# Mutating an antibody Fv against a YpoC-like protein

The starting design is an antibody Fv that sits on a largely helical, glutamate-rich face of a YpoC-like domain-containing protein from Bacillales.

Starting design: VH: EVQLVQSGAEVKKPGESLKISCQAFGYSSTSLRIEWIRQMPGQGLEWIGLISDTFGFTNYNENFKGQATLSADKSSSTAYLQWSSLKASDTAMYFCARAHGNYVTGGAFEYWGQGTMVTVSS VL: DVVMTQTPLSLPVTPGEPASISCTSGQSLLSSNGVNREHWYLQKPGQSPKLLIYKASNRFSGVPDRFSGSGSGTDFTLKISRVEAEDVGVYFCSQKYFGELTFGQGTKLEIK

Target: MPIDGKRFDKEALSPYFTDWETKRETIEALYAQKDKRAAEKMRDAVEMYERLLELGGVETDVRSGREVYRLSPLNGDERLEFVKAKLTSHYAYVQLDALFGEMKKKAARLAVRLK

Folding the sequences together gives this model.
């Protein structure tokens, strides 16, 4: 049986959150310039966000019996779908930044609970 | 259990409009997110677009912009597909579908309506 | 615009024998995280499509283990180790990436 506390390593997540923080200002500047590279960098950031979802692991949703990501923010799947559909909009960046921040807070709470 | 139930088959003439529905059951969420797919007789599947009422947005396949309009009614958990100025070539089975409310399956469609057959003939 | 191409389009199979369906995309479906954004559906006669395989190789809940998916990048394969009568129908591969969703043309599997 896997051991939950050892399978959730907050330190393994840190490089992803740090990478977002180093890239987010560049992405925002590209949107302000209406530069097409904003959308390309946003795609990379979404894939990084999705990797964080996988690294956080899954739990069984009581209502559906399906697996759900432990680190997914409230309404995270709807919010991420908006980001993916609207990459040319600065609102996608604002939403993705919020998702990263909320995920980081959830990761901190989960690490405390599993120690 | 999630179920998607679509409105019944329709027979239309060229130039008429279409409005078909997809009602979701088995959710406690106030959120409705539905994607629409059509299948012409004997042919493959074509994605039409997505409606999400959480942010009130739509996303359309470029090939169907100006023809398809997606909408939703939160109070009845019902999504609608409207199609303007039908042609005989719009004869197809129209499906609604939804991914599960997380991304473990990568947004693959886990739930499908039964389909609505639309026949456009003179 | 991601084109998904399936071969063969028609696949007659003797019951108990294996079957294999190829799906090729016009661009790589492999994310930087090593996840392939490719899925397989089966549409049995008179029914709606149903999910079989997600993310190239993961069987969806309730799908028999005789179904398997493999491949990466641009080339993907669906295999049925021993075809049963209930497996007849049209098989579709698909991709979904940042607001684009496309399907292959479909492969009609029939019992000969």
């Amino acid at each position: 049986m896997p051991i939950d506390g050892k399978r959730f390593d907050k330190e393994a997540l840190s490089p992803y959150f740090t990478d977002w923080e180093t890239k987010r200002e560049t992405i925002e500047a590209l949107y302000a310039q209406k530069d097409k590279r904003a959308a390309e960098k946003m795609r990379d950031a979404v894939e990084m966000y999705e990797r964080l979802l996988e690294l956080g692991g899954v739990e069984t949703d009581v209502r559906s019996g399906r697996e759900v990501y432990r680190l997914s923010p409230l309404n995270g799947d709807e919010r991420l779908e908006f980001v993916k559909a609207k990459l040319t909009s600065h609102y996608a960046y604002v939403q993705l930044d919020a998702l990263f921040g909320e995920m980081k807070k959830k990761a901190a709470r989960l690490a405390v609970r599993l120690k | 259990e999630v179920q998607l139930v679509q409105s019944g088959a329709e027979v239309k003439k060229p130039g008429e409009s279409l409005k078909i529905s997809c009602q979701a059951f088995g959710y406690s969420s106030t959120s409705l997110r539905i994607e629409w797919i059509r299948q012409m007789p004997g042919q493959g599947l074509e994605w039409i677009g997505l409606i999400s009422d959480t942010f009130g947005f739509t996303n359309y396949n470029e090939n169907f912009k100006g023809q398809a309009t997606l909408s939703a009614d939160k109070s009845s958990s019902t999504a609608y597909l409207q199609w303007s100025s039908l042609k005989a070539s719009d004869t197809a089975m129209y499906f609604c579908a939804r991914a599960h409310g997380n991304y473990v399956t990568g947004g693959a469609f886990e739930y499908w309506g039964q389909g609505t057959m639309v026949t456009v003939s003179s | 615009d991601v084109v998904m191409t399936q071969t063969p389009l028609s696949l007659p199979v003797t019951p108990g024998e294996p079957a294999s369906i190829s799906c090729t995309s016009g661009q790589s479906l492999l994310s930087s995280n090593g996840v392939n954004r490719e899925h397989w559906y089966l549409q049995k006669p008179g029914q709606s499509p149903k999910l079989l395989i997600y993310k190239a190789s993961n069987r969806f809940s309730g799908v028999p283990d005789r179904f398997s998916g493999s491949g990466s990048g641009t080339d993907f394969t669906l295999k049925i180790s021993r075809v049963e009568a209930e497996d007849v129908g049209v098989y579709f591969c698909s991709q979904k990436y940042f607001g684009e969703l496309t399907f292959g043309q479909g492969t009609k599997l029939e019992i000969k």

Binder residues are marked VH or VL, and unmarked residues are the target's. Numbering is sequential along each chain, not by an antibody scheme.

VH CDR-H2 lies along the helix bearing E78, E81 and F82, while CDR-H3 reaches R66, Y69 and D77. The VL loops gather around E47. All structures and binding outcomes here are predicted rather than measured.

## Mutant 1

Q: VH R33 salt-bridges D77, VH V104 contacts E67 and Y69, VL F98 nestles among R43, V46, K84 and L87, and VL G99 grazes K84. Is binding worse or better with VH R33G, VH V104T, VL F98L and VL G99R?

A: Far worse, by prediction. No reliable pose emerges. Losing the salt bridge and the aromatic ring may matter, but the mutations cannot be separated.

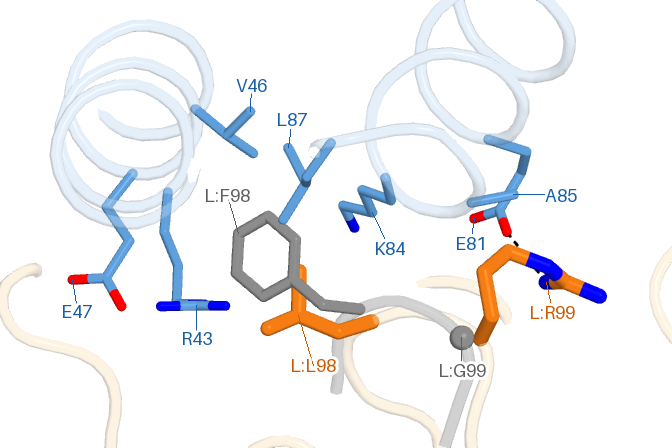
VL F98L and VL G99R near R43, V46, K84 and L87, with old side chains gray, new ones orange and target residues blue. Here and below, any dashes link polar atoms that lie close in one sampled model; some don't hold up in repeat predictions, and the text doesn't count them.

## Mutant 2

Q: VH T54 hydrogen-bonds to E78. If the binder carries VH T54L, does binding get stronger?

A: Yes, it is predicted to strengthen. Leucine gives up the hydrogen bond and rests against N75 and E78, suggesting that added packing outweighs the hydroxyl here. This mutant becomes the baseline.

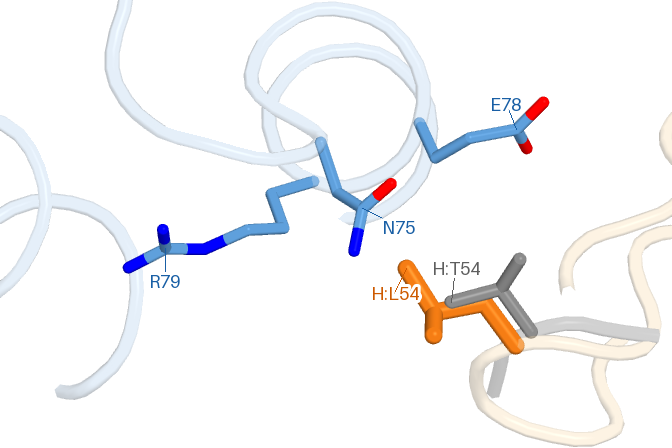
VH T54L beside N75, E78 and R79.

## Mutant 3

Q: VH S28 touches and hydrogen-bonds to R63. Is VH S28T bad news for binding?

A: No, the prediction is neutral. Threonine makes no lasting target contact, so the bond to R63 seems dispensable. The baseline stays.

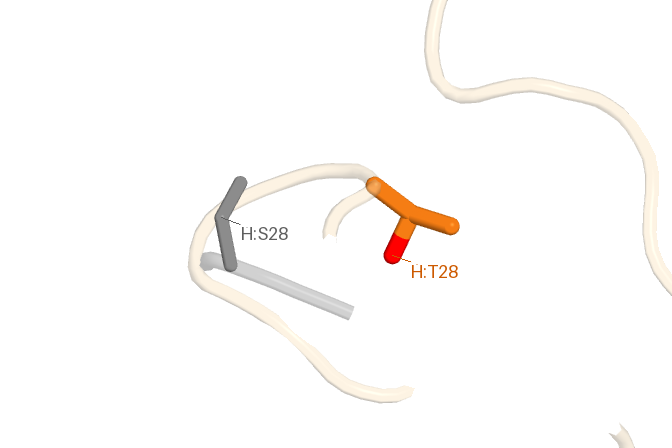
VH S28T, with the old binder overlaid on the new pose and no target residue close enough to draw.

## Mutant 4

Q: VL F60 leans on R66. What outcome do you anticipate from VL F60L?

A: Essentially no change in predicted binding. Leucine loses touch with R66, while VL V35 gains contact with E54. The ring probably contributes little, and the baseline stays.

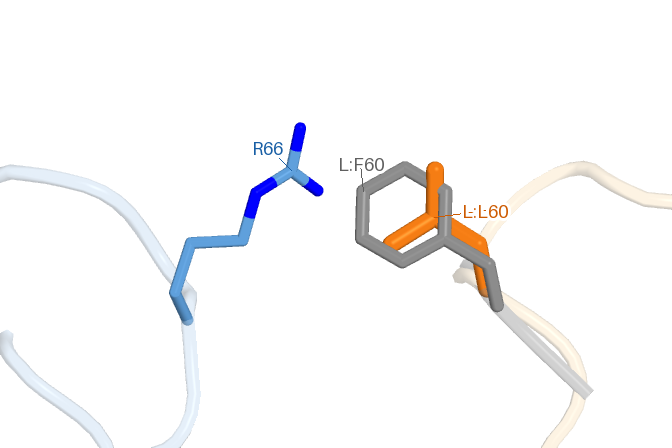
VL F60L near R66.

## Mutant 5

Q: VH S31 rests against E78. Does VH S31A compromise binding?

A: No, modelled binding is intact. Alanine keeps that contact, so the hydroxyl appears unnecessary. The mutation is not carried forward.

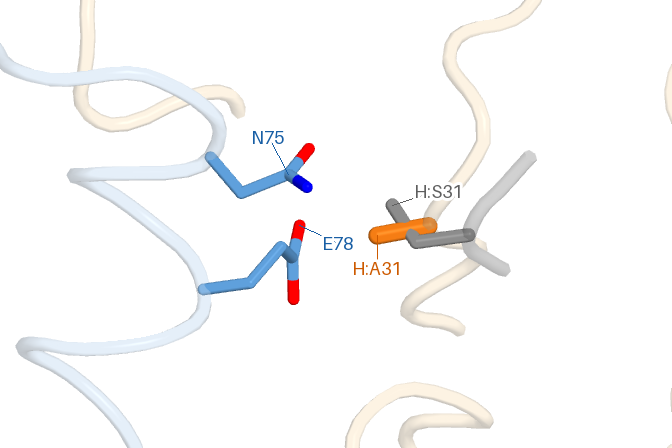
VH S31A with N75 and E78.

## Mutant 6

Q: VL F98 sits among R43, V46, K84 and L87. Tighter or looser binding after VL F98T?

A: Far looser, by prediction, with no dependable pose. Small, polar threonine probably cannot fill a site lined by hydrophobic residues and the aliphatic stems of two basic ones. The baseline keeps phenylalanine.

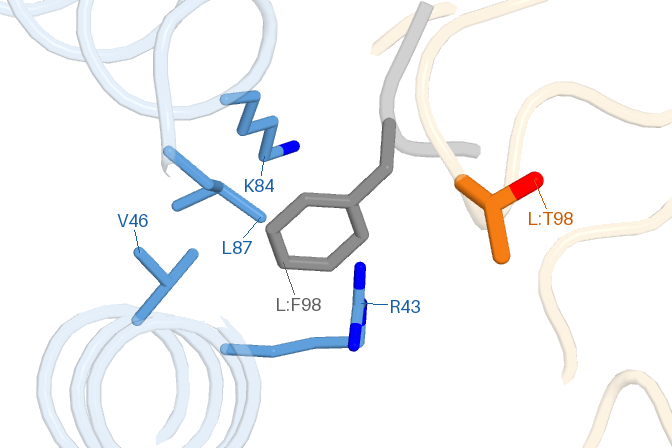
VL F98T amid R43, V46, K84 and L87.

## Mutant 7

Q: VH S28 bonds to R63, VH V104 contacts E67, V68 and Y69, VH Y111 grazes R66, and VL Y97 touches R43 and hydrogen-bonds to E47. Is binding worse or better with VH S28G, VH V104I, VH Y111F and VL Y97K?

A: Predicted binding is worse, so the baseline stands. Isoleucine and phenylalanine preserve the old contacts, but glycine loses R63 and lysine only brushes E47. Losing VL Y97 is a plausible cause, though it is not isolated here.

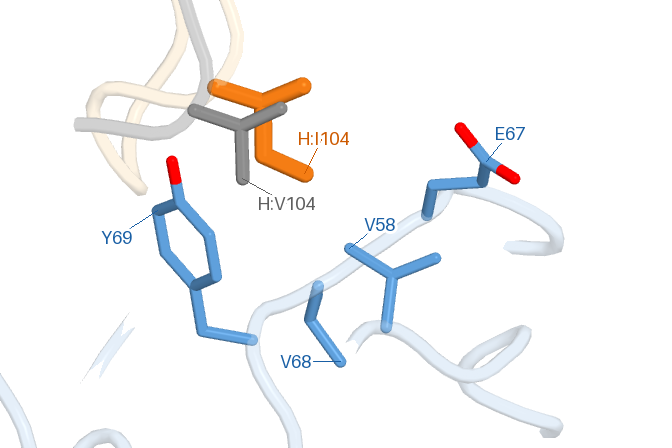
VH V104I with V58, E67, V68 and Y69.

## Mutant 8

Q: VL Y97 contacts R43 and hydrogen-bonds to E47. Would VL Y97R make binding stronger?

A: No, it is predicted to weaken instead. Arginine salt-bridges E47 but loses contact with R43. A neutral ring may suit this spot between opposite charges better than a cation does. The baseline keeps tyrosine.

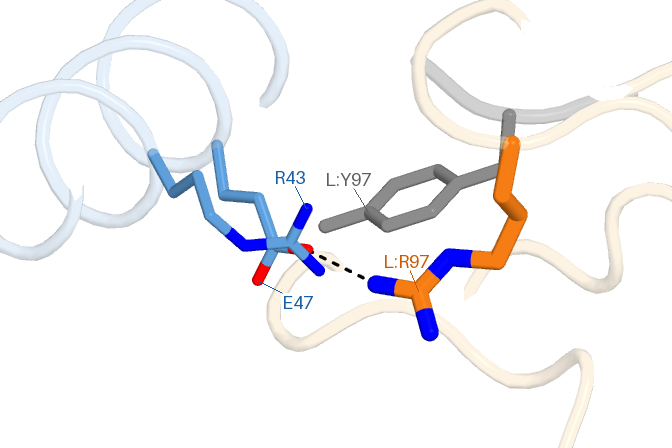
VL Y97R with R43 and E47.

## Mutant 9

Q: VL F98 touches R43, V46, K84 and L87. Is VL F98Y bad news for binding?

A: Yes, computed binding suffers. Tyrosine loses V46 while keeping the other neighbours, probably because its hydroxyl fits poorly in the nonpolar part of the site. The baseline stays.

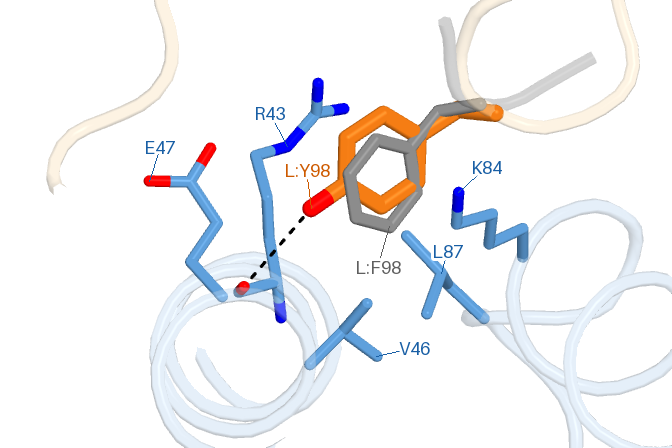
VL F98Y among R43, V46, K84 and L87.

## Mutant 10

Q: VH S52 hydrogen-bonds to E78, and VL S32 to E47. VL S31 grazes E47, and VL G99 grazes K84. What do you anticipate from VH S52A, VL S31A, VL S32N and VL G99L?

A: A predicted decline, so none is kept. VL N32 retains the bonds to E47 and VL L99 reaches A85, but VH A52 loses its bond to E78. Removing that hydroxyl without adding packing may hurt, although the blame could be shared.

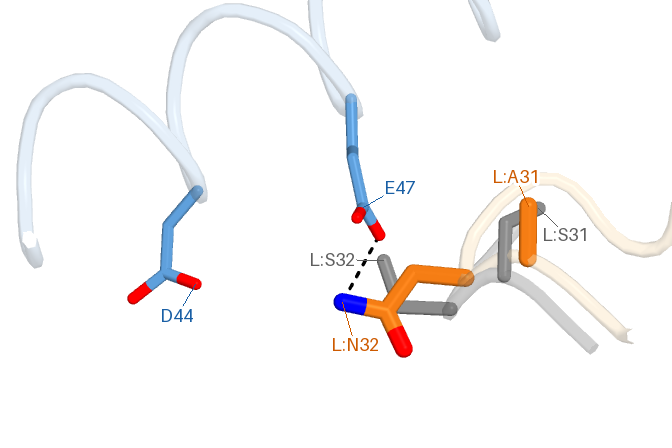
VL S32N and VL S31A near D44 and E47.

## Mutant 11

Q: VL S31 only brushes E47. Does VL S31H compromise binding?

A: Yes, modelled binding is compromised, and the baseline stays. Histidine touches E47 and hydrogen-bonds to E50, while VL R37 loses its salt bridge to E47. That bridge also disappears harmlessly in mutant 5, so the contacts do not clearly explain the decline.

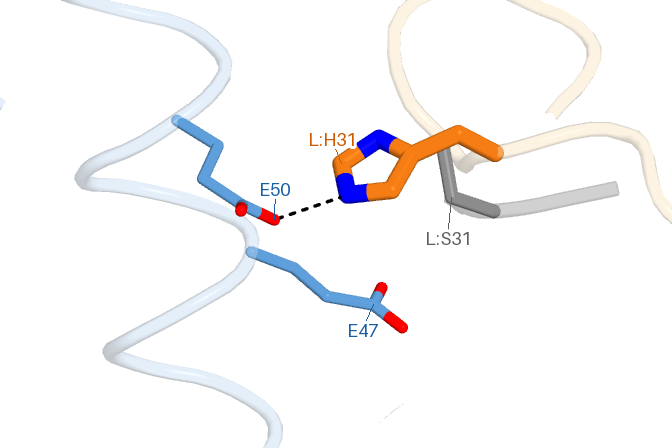
VL S31H beside E47 and E50.

## Mutant 12

Q: VH S28 bonds to R63, VH S52 bonds to E78, VH A99 has no stable target contact, and VL S31 grazes E47. Tighter or looser after VH S28T, VH S52L, VH A99P and VL S31D?

A: Tighter, by prediction, and all four enter the baseline. VH L52 trades the hydrogen bond for packing against E81 and F82. VH T28 and VH P99 make no lasting contact, and VL D31 sits near the like charges of E47 and E50. The leucine's packing is a plausible contributor, but no single mutation can be credited.

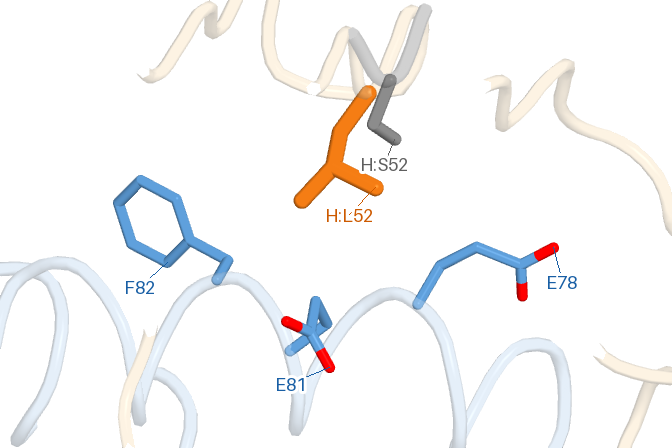
VH S52L with E78, E81 and F82.

## Mutant 13

Q: VH S29 grazes N75 and E78, VH L52 contacts E81 and F82, VH N102 hydrogen-bonds to S72 and the Y69 backbone, and VH Y103 touches D77. Is binding worse or better with VH S29Y, VH L52Y, VH N102W and VH Y103H?

A: Far worse in the model, so the baseline holds. VH W102 touches V68 and S72 without the hydrogen bonds, VH Y52 loses F82, and VH H103 keeps D77. The bulky replacements may disrupt both the polar network and the packing.

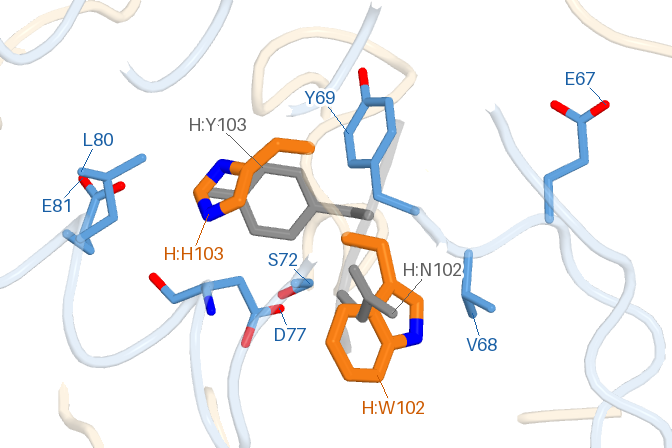
VH N102W and VH Y103H near V68, Y69, S72 and D77.

## Mutant 14

Q: VH H100 hydrogen-bonds to S64, VH N102 to Y69, S72 and D77, and VL N33 to the E47 backbone. VL D31 touches E47. Would VH H100F, VH N102R, VL D31H and VL N33G strengthen binding?

A: No, it is predicted to weaken greatly. VH R102 salt-bridges D61, VL H31 bonds to E50, and the VL G33 backbone bonds to R51. These gains apparently cannot replace the lost bonds to S64, Y69, S72 and E47. The baseline stays.

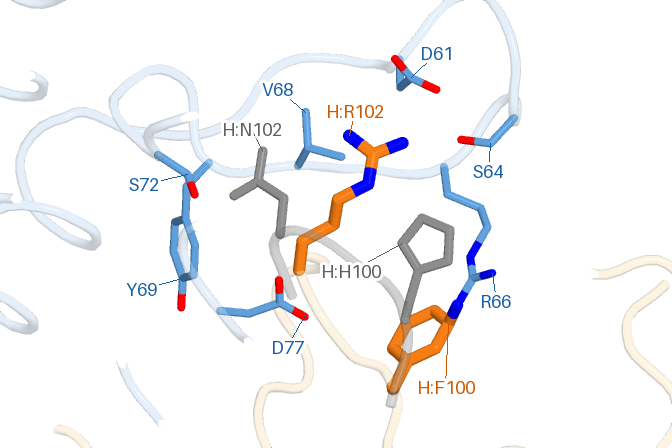
VH N102R and VH H100F with D61, S64, R66, Y69 and S72.

## Mutant 15

Q: VH V104 lies against E67, V68 and Y69. Is VH V104W bad news for binding?

A: Yes, predicted binding suffers. Tryptophan's backbone bonds to Y69, but the contacts with E67 and V68 vanish, and VH N102 loses its bond to S72. The large ring probably displaces the loop, and the baseline keeps valine.

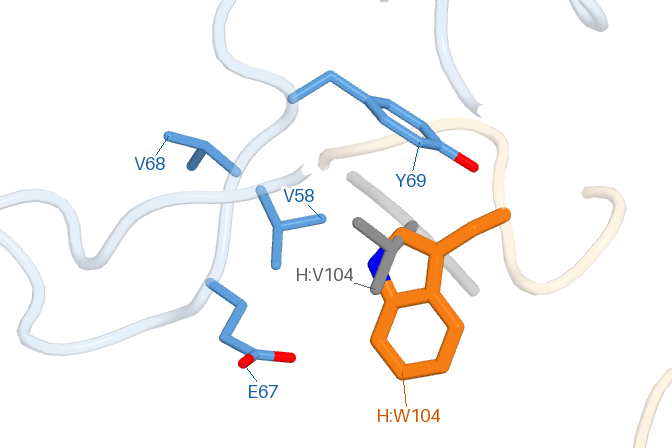
VH V104W beside V58, E67, V68 and Y69.

## Mutant 16

Q: VH Y27 touches R63, VH N102 bonds to Y69, S72 and D77, VL F98 fills the site by V46 and L87, and VL G99 skims K84 and A85. What do you anticipate from VH Y27Q, VH N102K, VL F98D and VL G99F?

A: A large predicted decline, so none is kept. VH Q27 loses R63, and VH K102 loses the hydrogen bonds and approaches the like charge of K106. VL D98 swaps its packing for a salt bridge to R43, while VL F99 rests on K84 and A85. Charges at VH 102 and VL 98 may both be costly.

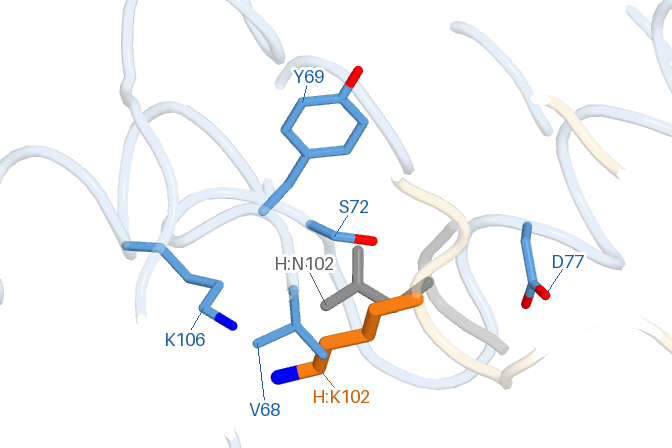
VH N102K with V68, Y69, S72, D77 and K106.

## The final design and what the target wants

The best design is mutant 12, which carries VH S28T, VH S52L, VH T54L, VH A99P and VL S31D. It is predicted to bind far better than the start, with a confidently modelled interface.

Final design: VH: EVQLVQSGAEVKKPGESLKISCQAFGYTSTSLRIEWIRQMPGQGLEWIGLILDLFGFTNYNENFKGQATLSADKSSSTAYLQWSSLKASDTAMYFCARPHGNYVTGGAFEYWGQGTMVTVSS VL: DVVMTQTPLSLPVTPGEPASISCTSGQSLLDSNGVNREHWYLQKPGQSPKLLIYKASNRFSGVPDRFSGSGSGTDFTLKISRVEAEDVGVYFCSQKYFGELTFGQGTKLEIK

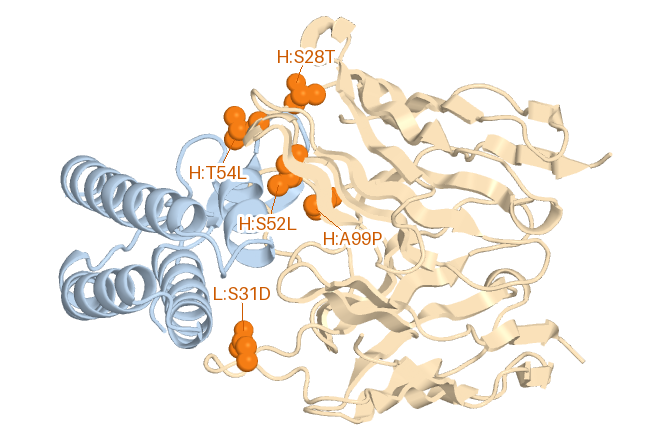
The final complex, with the target pale blue, the binder pale orange and side chains that differ from the start as orange spheres.

Single mutations give the clearest lessons. The predictions favor phenylalanine at VL 98 against V46 and L87, tyrosine at VL 97 beside E47, compact valine at VH 104 on the strand from E67 to Y69, and leucine at VH 54 by N75.

Grouped mutations suggest, less firmly, leucine at VH 52 against F82 and hydrogen-bonding asparagine at VH 102. Around these, VH F55 and VH F57 cover F82, and VH R33 pairs with D77 and E81. Modest changes are tolerated at VH 28, VH 31 and VL 60.

The predictions disfavor a small or polar residue at VL 98, a positive charge at VL 97, histidine at VL 31, and much larger side chains at VH 104 and probably VH 102. Although this face is highly charged, they favor preserving close packing over adding salt bridges.